# Fitting a minibinder to a strand edge of an SCP2 domain protein

The edge of a β-strand poses a double chemical problem. Its backbone amides and carbonyls need hydrogen-bond partners in the proper register, while its side chains point in alternating directions and can create quite different surfaces. In the SCP2 domain-containing protein from Candidatus Verstraetearchaeota, the strand at the binding site alternates leucine and isoleucine with polar residues.

Target sequence: MNFNIGISLNQISGERLMEPERGIQNLQITTNISITKLAQADNILDLSFIFAVNYNPALANLTLKGTAKITGDKSDLEEIRKAFEQKKALPPMVLQTISNVAFVEGVILARSLNIPPPIPLPAIQQQNEMKGKAPSPSYIA

Starting minibinder, 63 residues: PRSYAYEILYYEKDGTLHLLIVVLFDDDPDAKQRMLDSKRRAMERIIKNGGKILEALFSEHHN

Predicted starting complex, target first:
Amino acid sequence: MNFNIGISLNQISGERLMEPERGIQNLQITTNISITKLAQADNILDLSFIFAVNYNPALANLTLKGTAKITGDKSDLEEIRKAFEQKKALPPMVLQTISNVAFVEGVILARSLNIPPPIPLPAIQQQNEMKGKAPSPSYIA
Amino acid sequence: PRSYAYEILYYEKDGTLHLLIVVLFDDDPDAKQRMLDSKRRAMERIIKNGGKILEALFSEHHN
């Protein structure tokens, strides 16, 4: 499958509802990326999406809205169109591209509001006994 | 001390496709089990409200 995807955002909004307390605990961040509409003009598919982030406890709400403009071979675009209309999973590359851009912008917005980002942060391991794929010296029965 | 866990659900409801991603920041050793429970509850809620689960995607990370 060979297509290009361009992401364009037309709404970026966020509100911090309270100051984070020292050492936020049991924070749950729920992100919903909704693909709400498909439109087609010539050889361009436009997928409208909403990226919504909810924090629990209610530290903030973030909302991003945009479109994914997909161009490519007619047969590839038709496959995407049919998947959307049949309410099937879209090709992984489409979902991944939307998710990547939306989360990057979400992180930027979260940073601007001084709230934890809506993605898992890389762990810096200090006691990584499995690092490097070496055989474990202790085979646990 | 901190671990995190997350779940990814892809579902359809009322003609809208949703990618649901939940991140849990927790230093509780039971974080994985709570993530799995949260996923189960989310799937049940989606189905109860007329949605359809299309795909469940997993990714988890530990310190």

All structures and binding outcomes here are computed predictions, untested by experiment.

In the starting model, Leu17, Leu19, Ile21, Val23 and Phe25 of the binder's second strand form backbone hydrogen bonds with target Ile35, Ile33, Thr31, Ile29 and Leu27, respectively. Each candidate makes one or more swaps in the best binder so far, called the parent, and is compared with it.

## 1. Y10P + F25L

Binder Tyr10, in the first strand, touches target Ala89 and Leu95 and hydrogen-bonds to the Leu90 backbone. Binder Phe25 lies against target Leu27 and Ile29. Relative to the parent, Y10P + F25L is predicted to be detrimental to binding.

No reliable bound arrangement emerges. Proline may disturb the strand and leucine may cover less hydrophobic surface, but their effects cannot be separated here.

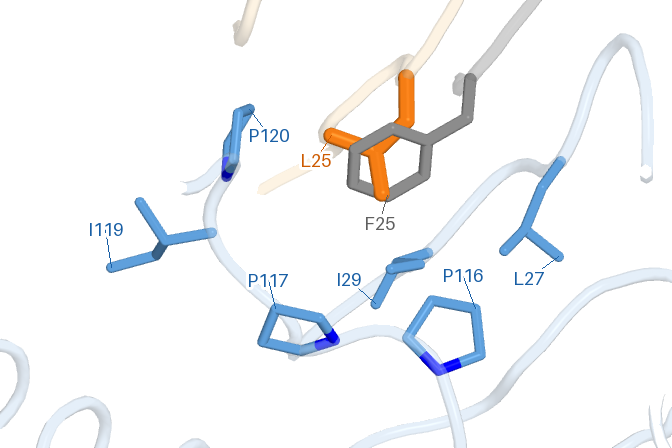
F25L is shown with the old side chain in gray, the new one in orange, and target residues, including Leu27, Ile29 and Pro120, in blue. The close-ups each come from a single predicted structure, whose polar contacts are dashed; some don't hold up in repeat predictions, and the text doesn't count them.

## 2. H18L

Binder His18, on the second strand, hydrogen-bonds to target Asn32 and Ser34. As a result of H18L, predicted affinity falls.

The binder's placement becomes uncertain. Leucine's side chain cannot form hydrogen bonds, which probably makes it a poor partner for this polar pair.

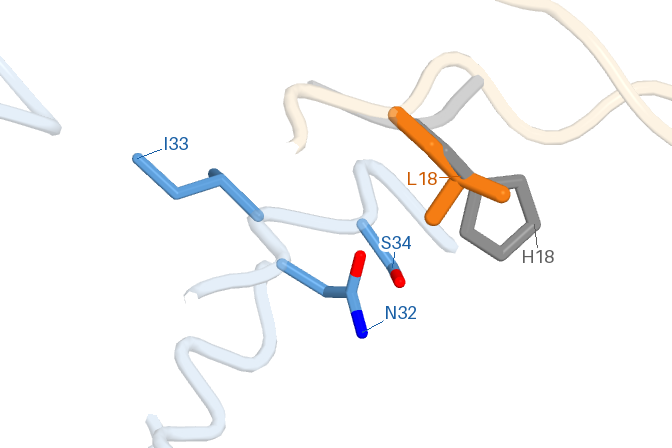
H18L appears beside target Asn32, Ile33 and Ser34.

## 3. V22L

On the same face of the strand, binder Val22 rests against target Gln28 and Thr30. With V22L in place, the binder is expected to roughly match the parent, which is retained.

Leucine keeps the contact with target Thr30 and gives up Gln28. The position seems to accept extra bulk without profiting from it.

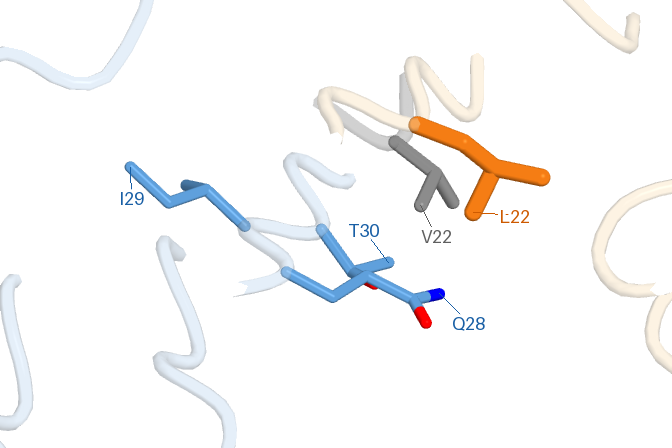
V22L is shown with target Gln28, Ile29 and Thr30.

## 4. Y6L + H18L

Binder Tyr6, in the first strand, has no persistent target contact, while His18 bonds to target Asn32 and Ser34. If we introduce Y6L + H18L, we can expect looser binding.

The modelled complex is unreliable. H18L alone is unfavorable and could account for the decline, so we learn only that Y6L does not rescue it.

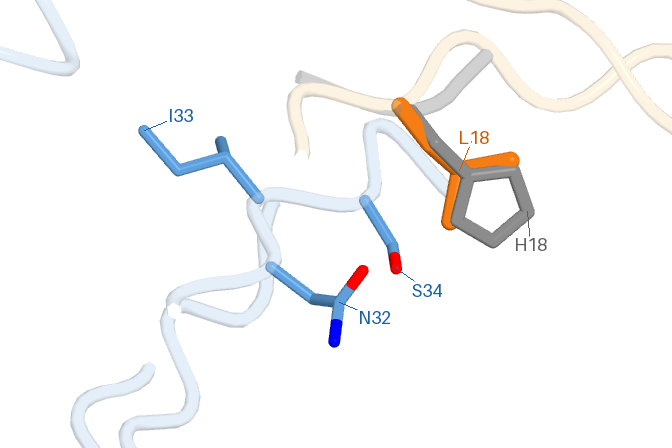
The H18L swap of this pair is drawn near target Asn32, Ile33 and Ser34.

## 5. D28A

Binder Asp28 occupies a loop and makes no lasting contact with the target. With D28A, affinity is predicted to increase, and this candidate becomes the parent.

Alanine makes no lasting contact either. Removing a charge might alter the loop's preferred shape, but the contacts do not explain the gain.

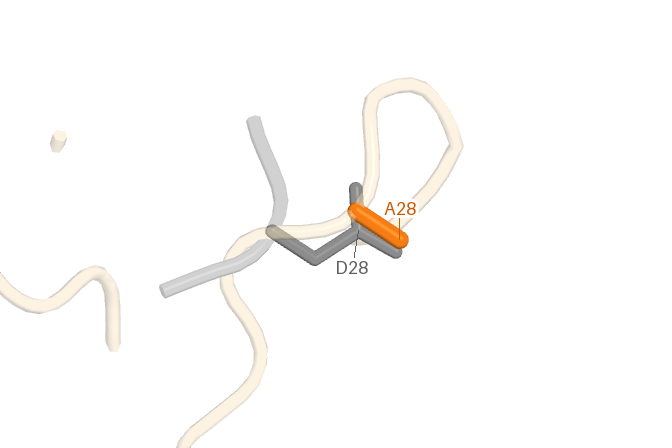
D28A is shown with no target residue near enough to draw.

## 6. I21D

Midway along the second strand, binder Ile21 pairs with target Thr31 and leans on the helix residue Phe103. I21D is predicted to be highly detrimental to binding.

No dependable complex results. A plausible cause is the cost of stripping water from a carboxylate to place it beside an aromatic ring.

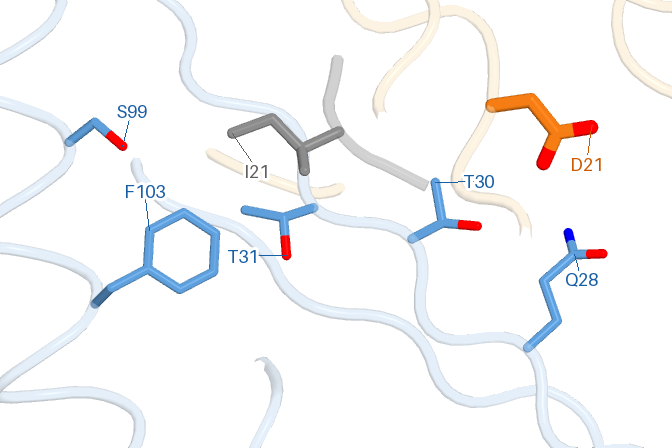
I21D is laid onto the parent's pose, near target Thr31, Ser99 and Phe103.

## 7. L19F + L54A

Binder Leu19 meets target Ile33 through both backbone and side chain. Binder Leu54, in the third strand, touches target Lys88. As a result of L19F + L54A, much of the predicted affinity is lost.

The binder cannot be placed with confidence. Phenylalanine may crowd the interface and alanine may leave a gap, so either swap could be responsible.

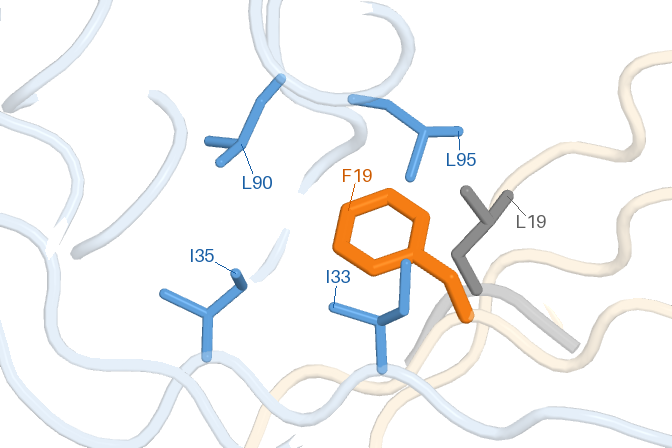
L19F is shown among target Ile33, Ile35, Leu90 and Leu95.

## 8. F25V

In the current parent, binder Phe25 covers target Leu27 and Pro120 near the end of the paired strands. With F25V in place, the binder is expected to underperform the parent.

The new contacts are too uncertain to describe. Valine probably lacks the ring's reach across this hydrophobic patch, a reading consistent with the earlier candidate containing F25L.

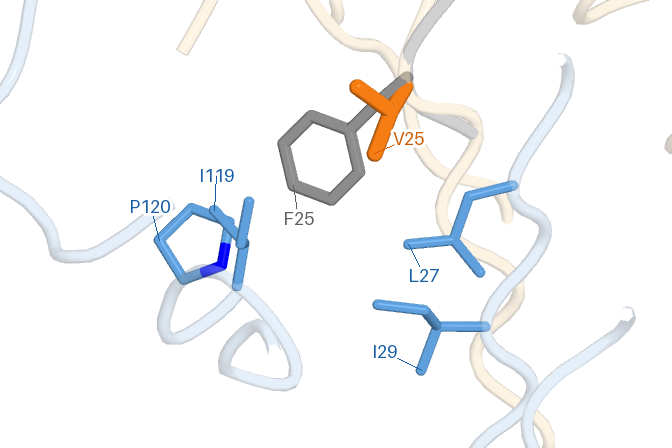
F25V appears with target Leu27, Ile29, Ile119 and Pro120.

## 9. L19V

Binder Leu19, the partner of target Ile33, now changes alone. If we introduce L19V, we can expect much looser binding.

No trustworthy binding geometry is found. Valine is hydrophobic and favors strands, so its shorter, β-branched shape is the likely problem. Together with the candidate containing L19F, this suggests a close fit around leucine.

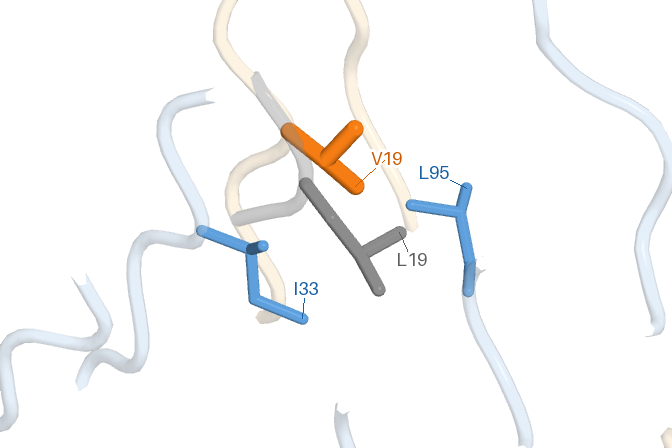
L19V is drawn next to target Ile33 and Leu95.

## 10. K13E

Binder Lys13 lies in the loop between the first two strands, without a stable target contact. With K13E, affinity is expected to increase, and the swap joins D28A in the parent.

Glutamate also lacks a stable partner. Elsewhere, binder Asp26 now touches target Asn26, and binder Lys52 hydrogen-bonds to the backbone of target Lys87. Target Asn32 loses its hydrogen bond to binder Tyr11 and its packing with binder His18. The charge reversal may suit target Lys87 and Lys88 at a distance, although no salt bridge appears.

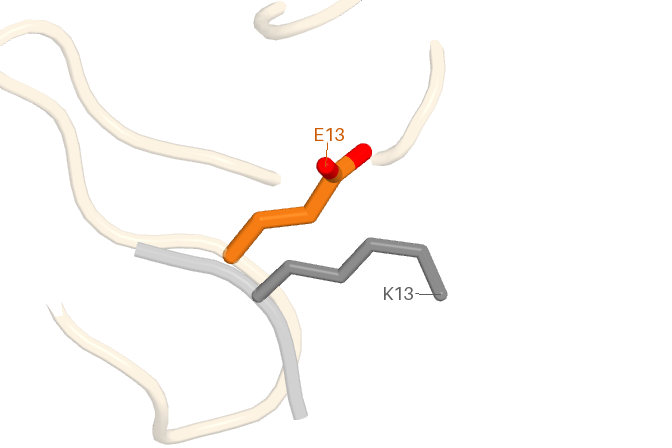
K13E is shown without target residues, as none lies close enough.

## 11. Y10S

Binder Tyr10 still touches target Ala89 and Leu95 and bonds to the Leu90 backbone. Y10S is predicted to be about neutral for binding and is not carried forward.

Serine loses those contacts, and the binder shifts. Binder Tyr11 and His18 regain their interactions with target Asn32, and binder Arg34 bonds to target Asn26, while binder Val22 and Lys52 release target Thr30 and Lys87. The gains may offset the losses.

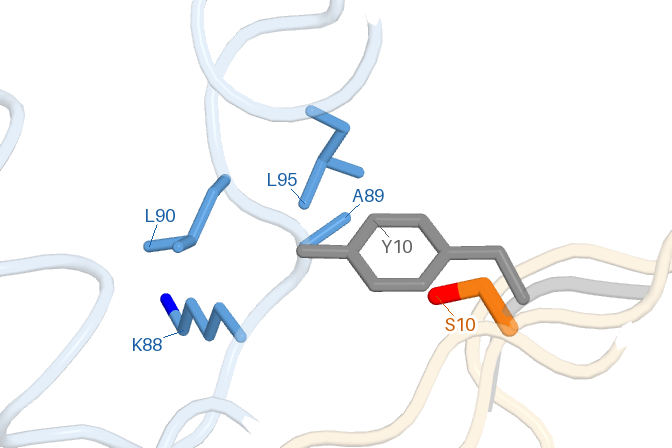
Y10S is shown near target Lys88, Ala89, Leu90 and Leu95.

## 12. I21L

Binder Ile21, which contacts target Thr31 and Phe103, is exchanged for its isomer. As a result of I21L, predicted affinity drops sharply.

Leucine preserves both interactions, and binder Tyr11 and Phe25 even gain contacts with target Asn32 and Ile29, respectively. The contacts therefore do not explain the loss, though leucine's lower strand propensity may contribute.

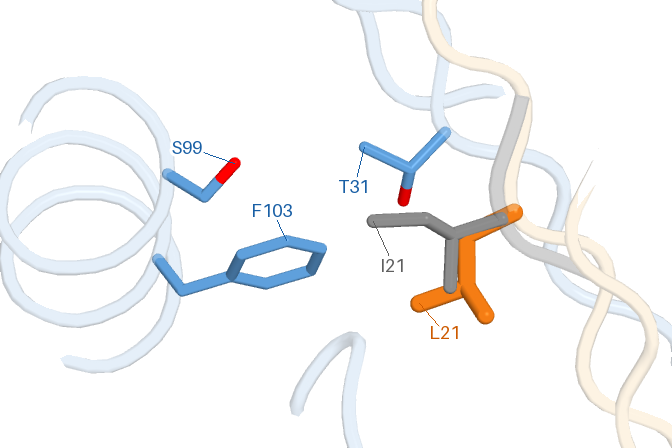
I21L appears with target Thr31, Ser99 and Phe103.

## 13. V23M

Binder Val23 pairs with target Ile29 and touches the loop residue Pro120. With V23M in place, the binder is predicted to fall short of the parent.

Methionine keeps these contacts and also reaches target Phe103, Pro118 and Ile119. The binder moves, bringing its Phe25 onto target Ile29 but separating its Val22 and Lys52 from target Thr30 and Lys87. The long side chain may win local contacts at the expense of the overall fit.

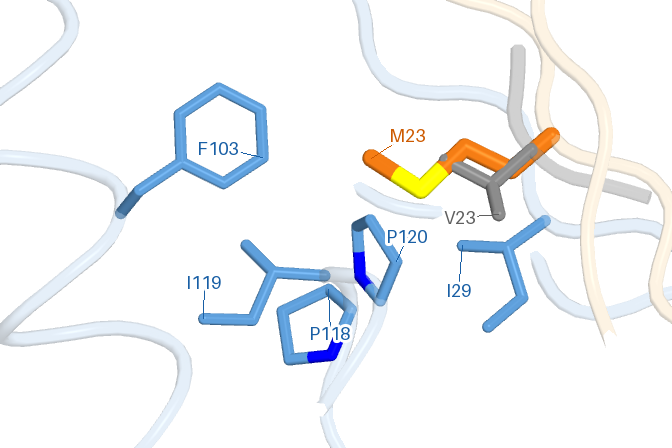
V23M is shown among target Ile29, Phe103, Pro118, Ile119 and Pro120.

## 14. V23I + K39F

Binder Val23 contacts target Ile29 and Pro120, whereas Lys39, in the binder's helix, has no regular target partner. If we introduce V23I + K39F, we can expect essentially steady binding, so the parent stays.

Isoleucine keeps the backbone pairing but loses target Pro120, and phenylalanine adds no contact. A compact, β-branched residue seems tolerable at position 23, unless the swaps mask each other.

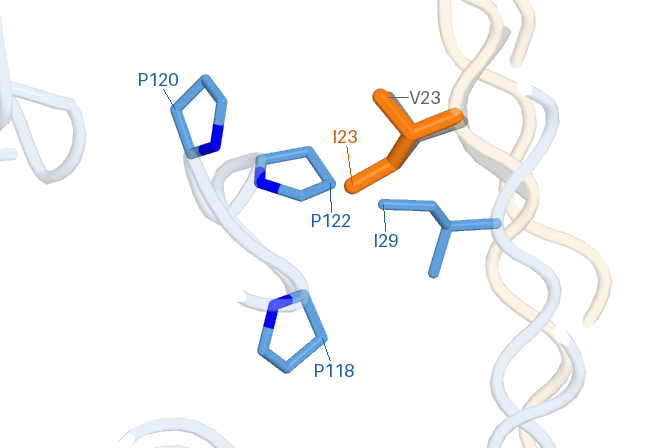
V23I is drawn with target Ile29, Pro118, Pro120 and Pro122.

## 15. T16L

Early in the second strand, binder Thr16 sits against target Ser34 and Thr36. With T16L, affinity is predicted to decrease greatly.

Leucine retains only target Thr36, and binder Leu20 leaves target Asn32. Binder Tyr11, Leu19 and Phe25 gain contacts, apparently without compensating. Small, polar, strand-favoring threonine probably suits these hydroxyl-bearing neighbors better.

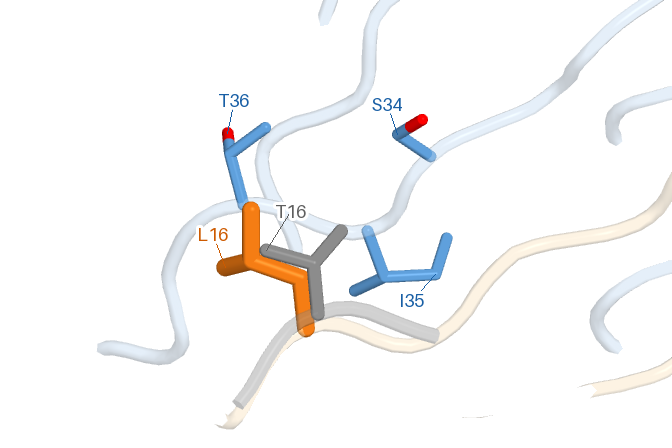
T16L appears beside target Ser34, Ile35 and Thr36.

## 16. R2Y + I21Y

Binder Arg2, in the first strand, has no persistent target contact, and binder Ile21 meets target Thr31 and Phe103. R2Y + I21Y is predicted to be strongly beneficial for binding, and both swaps enter the parent.

Binder Tyr2 has no steady partner, while Tyr21 keeps the backbone bond to target Thr31 but leaves Phe103. The binder repositions: its Tyr4 releases target Pro120, and its Tyr10 releases target Ala89 and Leu90. Binder Tyr11 now lies against target Phe84 and Lys87 and bonds to the Lys88 backbone. This new seating may explain the gain, but neither swap can be credited alone.

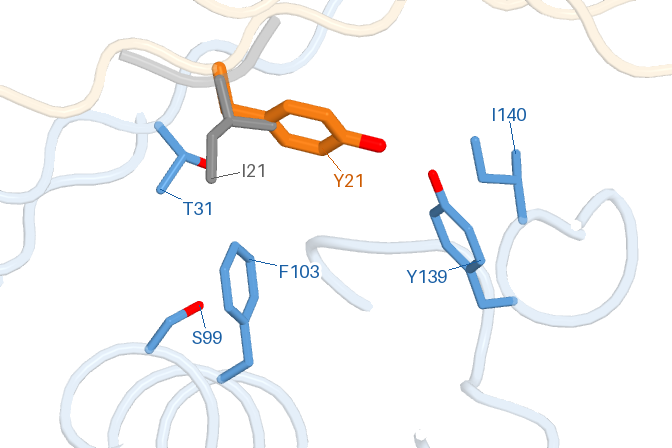
I21Y is shown with target Thr31, Ser99, Phe103, Tyr139 and Ile140.

## 17. Y11V + H18Y

Binder Tyr11 engages target Phe84, Lys87 and Lys88. Binder His18 bonds to target Asn32 and touches Ser34. As a result of Y11V + H18Y, predicted affinity falls steeply, and the parent is kept.

The binder shifts again. Its Val11 touches target Ser34 and pairs with Ile35, while its Tyr18 meets target Lys87, which loses its bond to binder Lys52. Removing both an aromatic contact and a polar one probably undermines the parent's arrangement, though each swap's share is unknown.

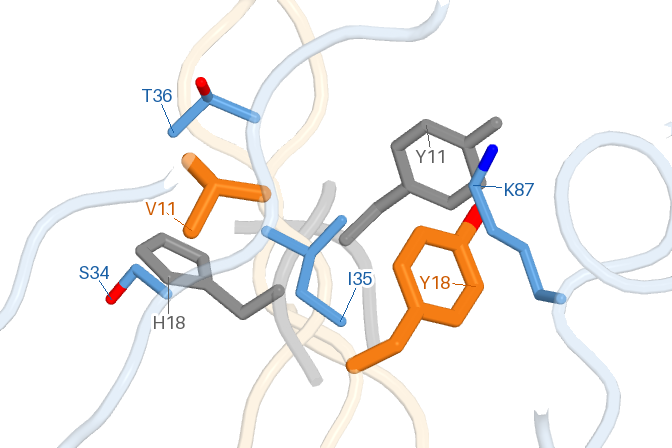
Y11V + H18Y is shown with the old binder laid onto the new pose, near target Ser34, Ile35, Thr36 and Lys87.

## The resulting design

The best design is candidate 16, which carries R2Y + K13E + I21Y + D28A. Its interface is confidently modelled, and it is predicted to bind far better than the starting design.

Final sequence: PYSYAYEILYYEEDGTLHLLYVVLFDDAPDAKQRMLDSKRRAMERIIKNGGKILEALFSEHHN

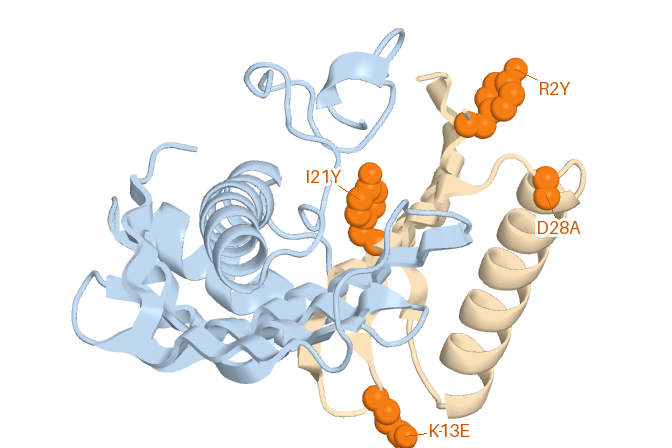
The whole final complex shows the target in pale blue and the binder in pale orange, with the side chains changed by R2Y + K13E + I21Y + D28A as orange spheres.

## What this target wants

The predictions favor a binder strand whose positions 17, 19, 21, 23 and 25 pair with the target backbone from Ile35 to Asn26. Along it, they favor leucine at 19, a compact β-branched residue at 23, and phenylalanine at 25 to cover target Leu27 and Pro120. Binder Leu17, never varied, touches target Ile35 and Leu90. On the opposite face, polar Thr16 and His18 of the binder suit target Thr36, Ser34 and Asn32.

Tyrosine at binder position 21 is favored in combination with Tyr2, in an arrangement that sets binder Tyr11 against target Phe84, Lys87 and Lys88. Glu13 and Ala28 are preferred in the binder's loops, perhaps for indirect reasons, while serine at 10 and leucine at 22 are tolerated in the parents where they are tried.

The predictions discourage leucine at binder positions 16 and 18, valine at 19 and 25, aspartate or leucine at 21, and methionine at 23. Overall, they favor side chains matched in shape and polarity to each face of the target strand over simply adding hydrophobic surface or contacts.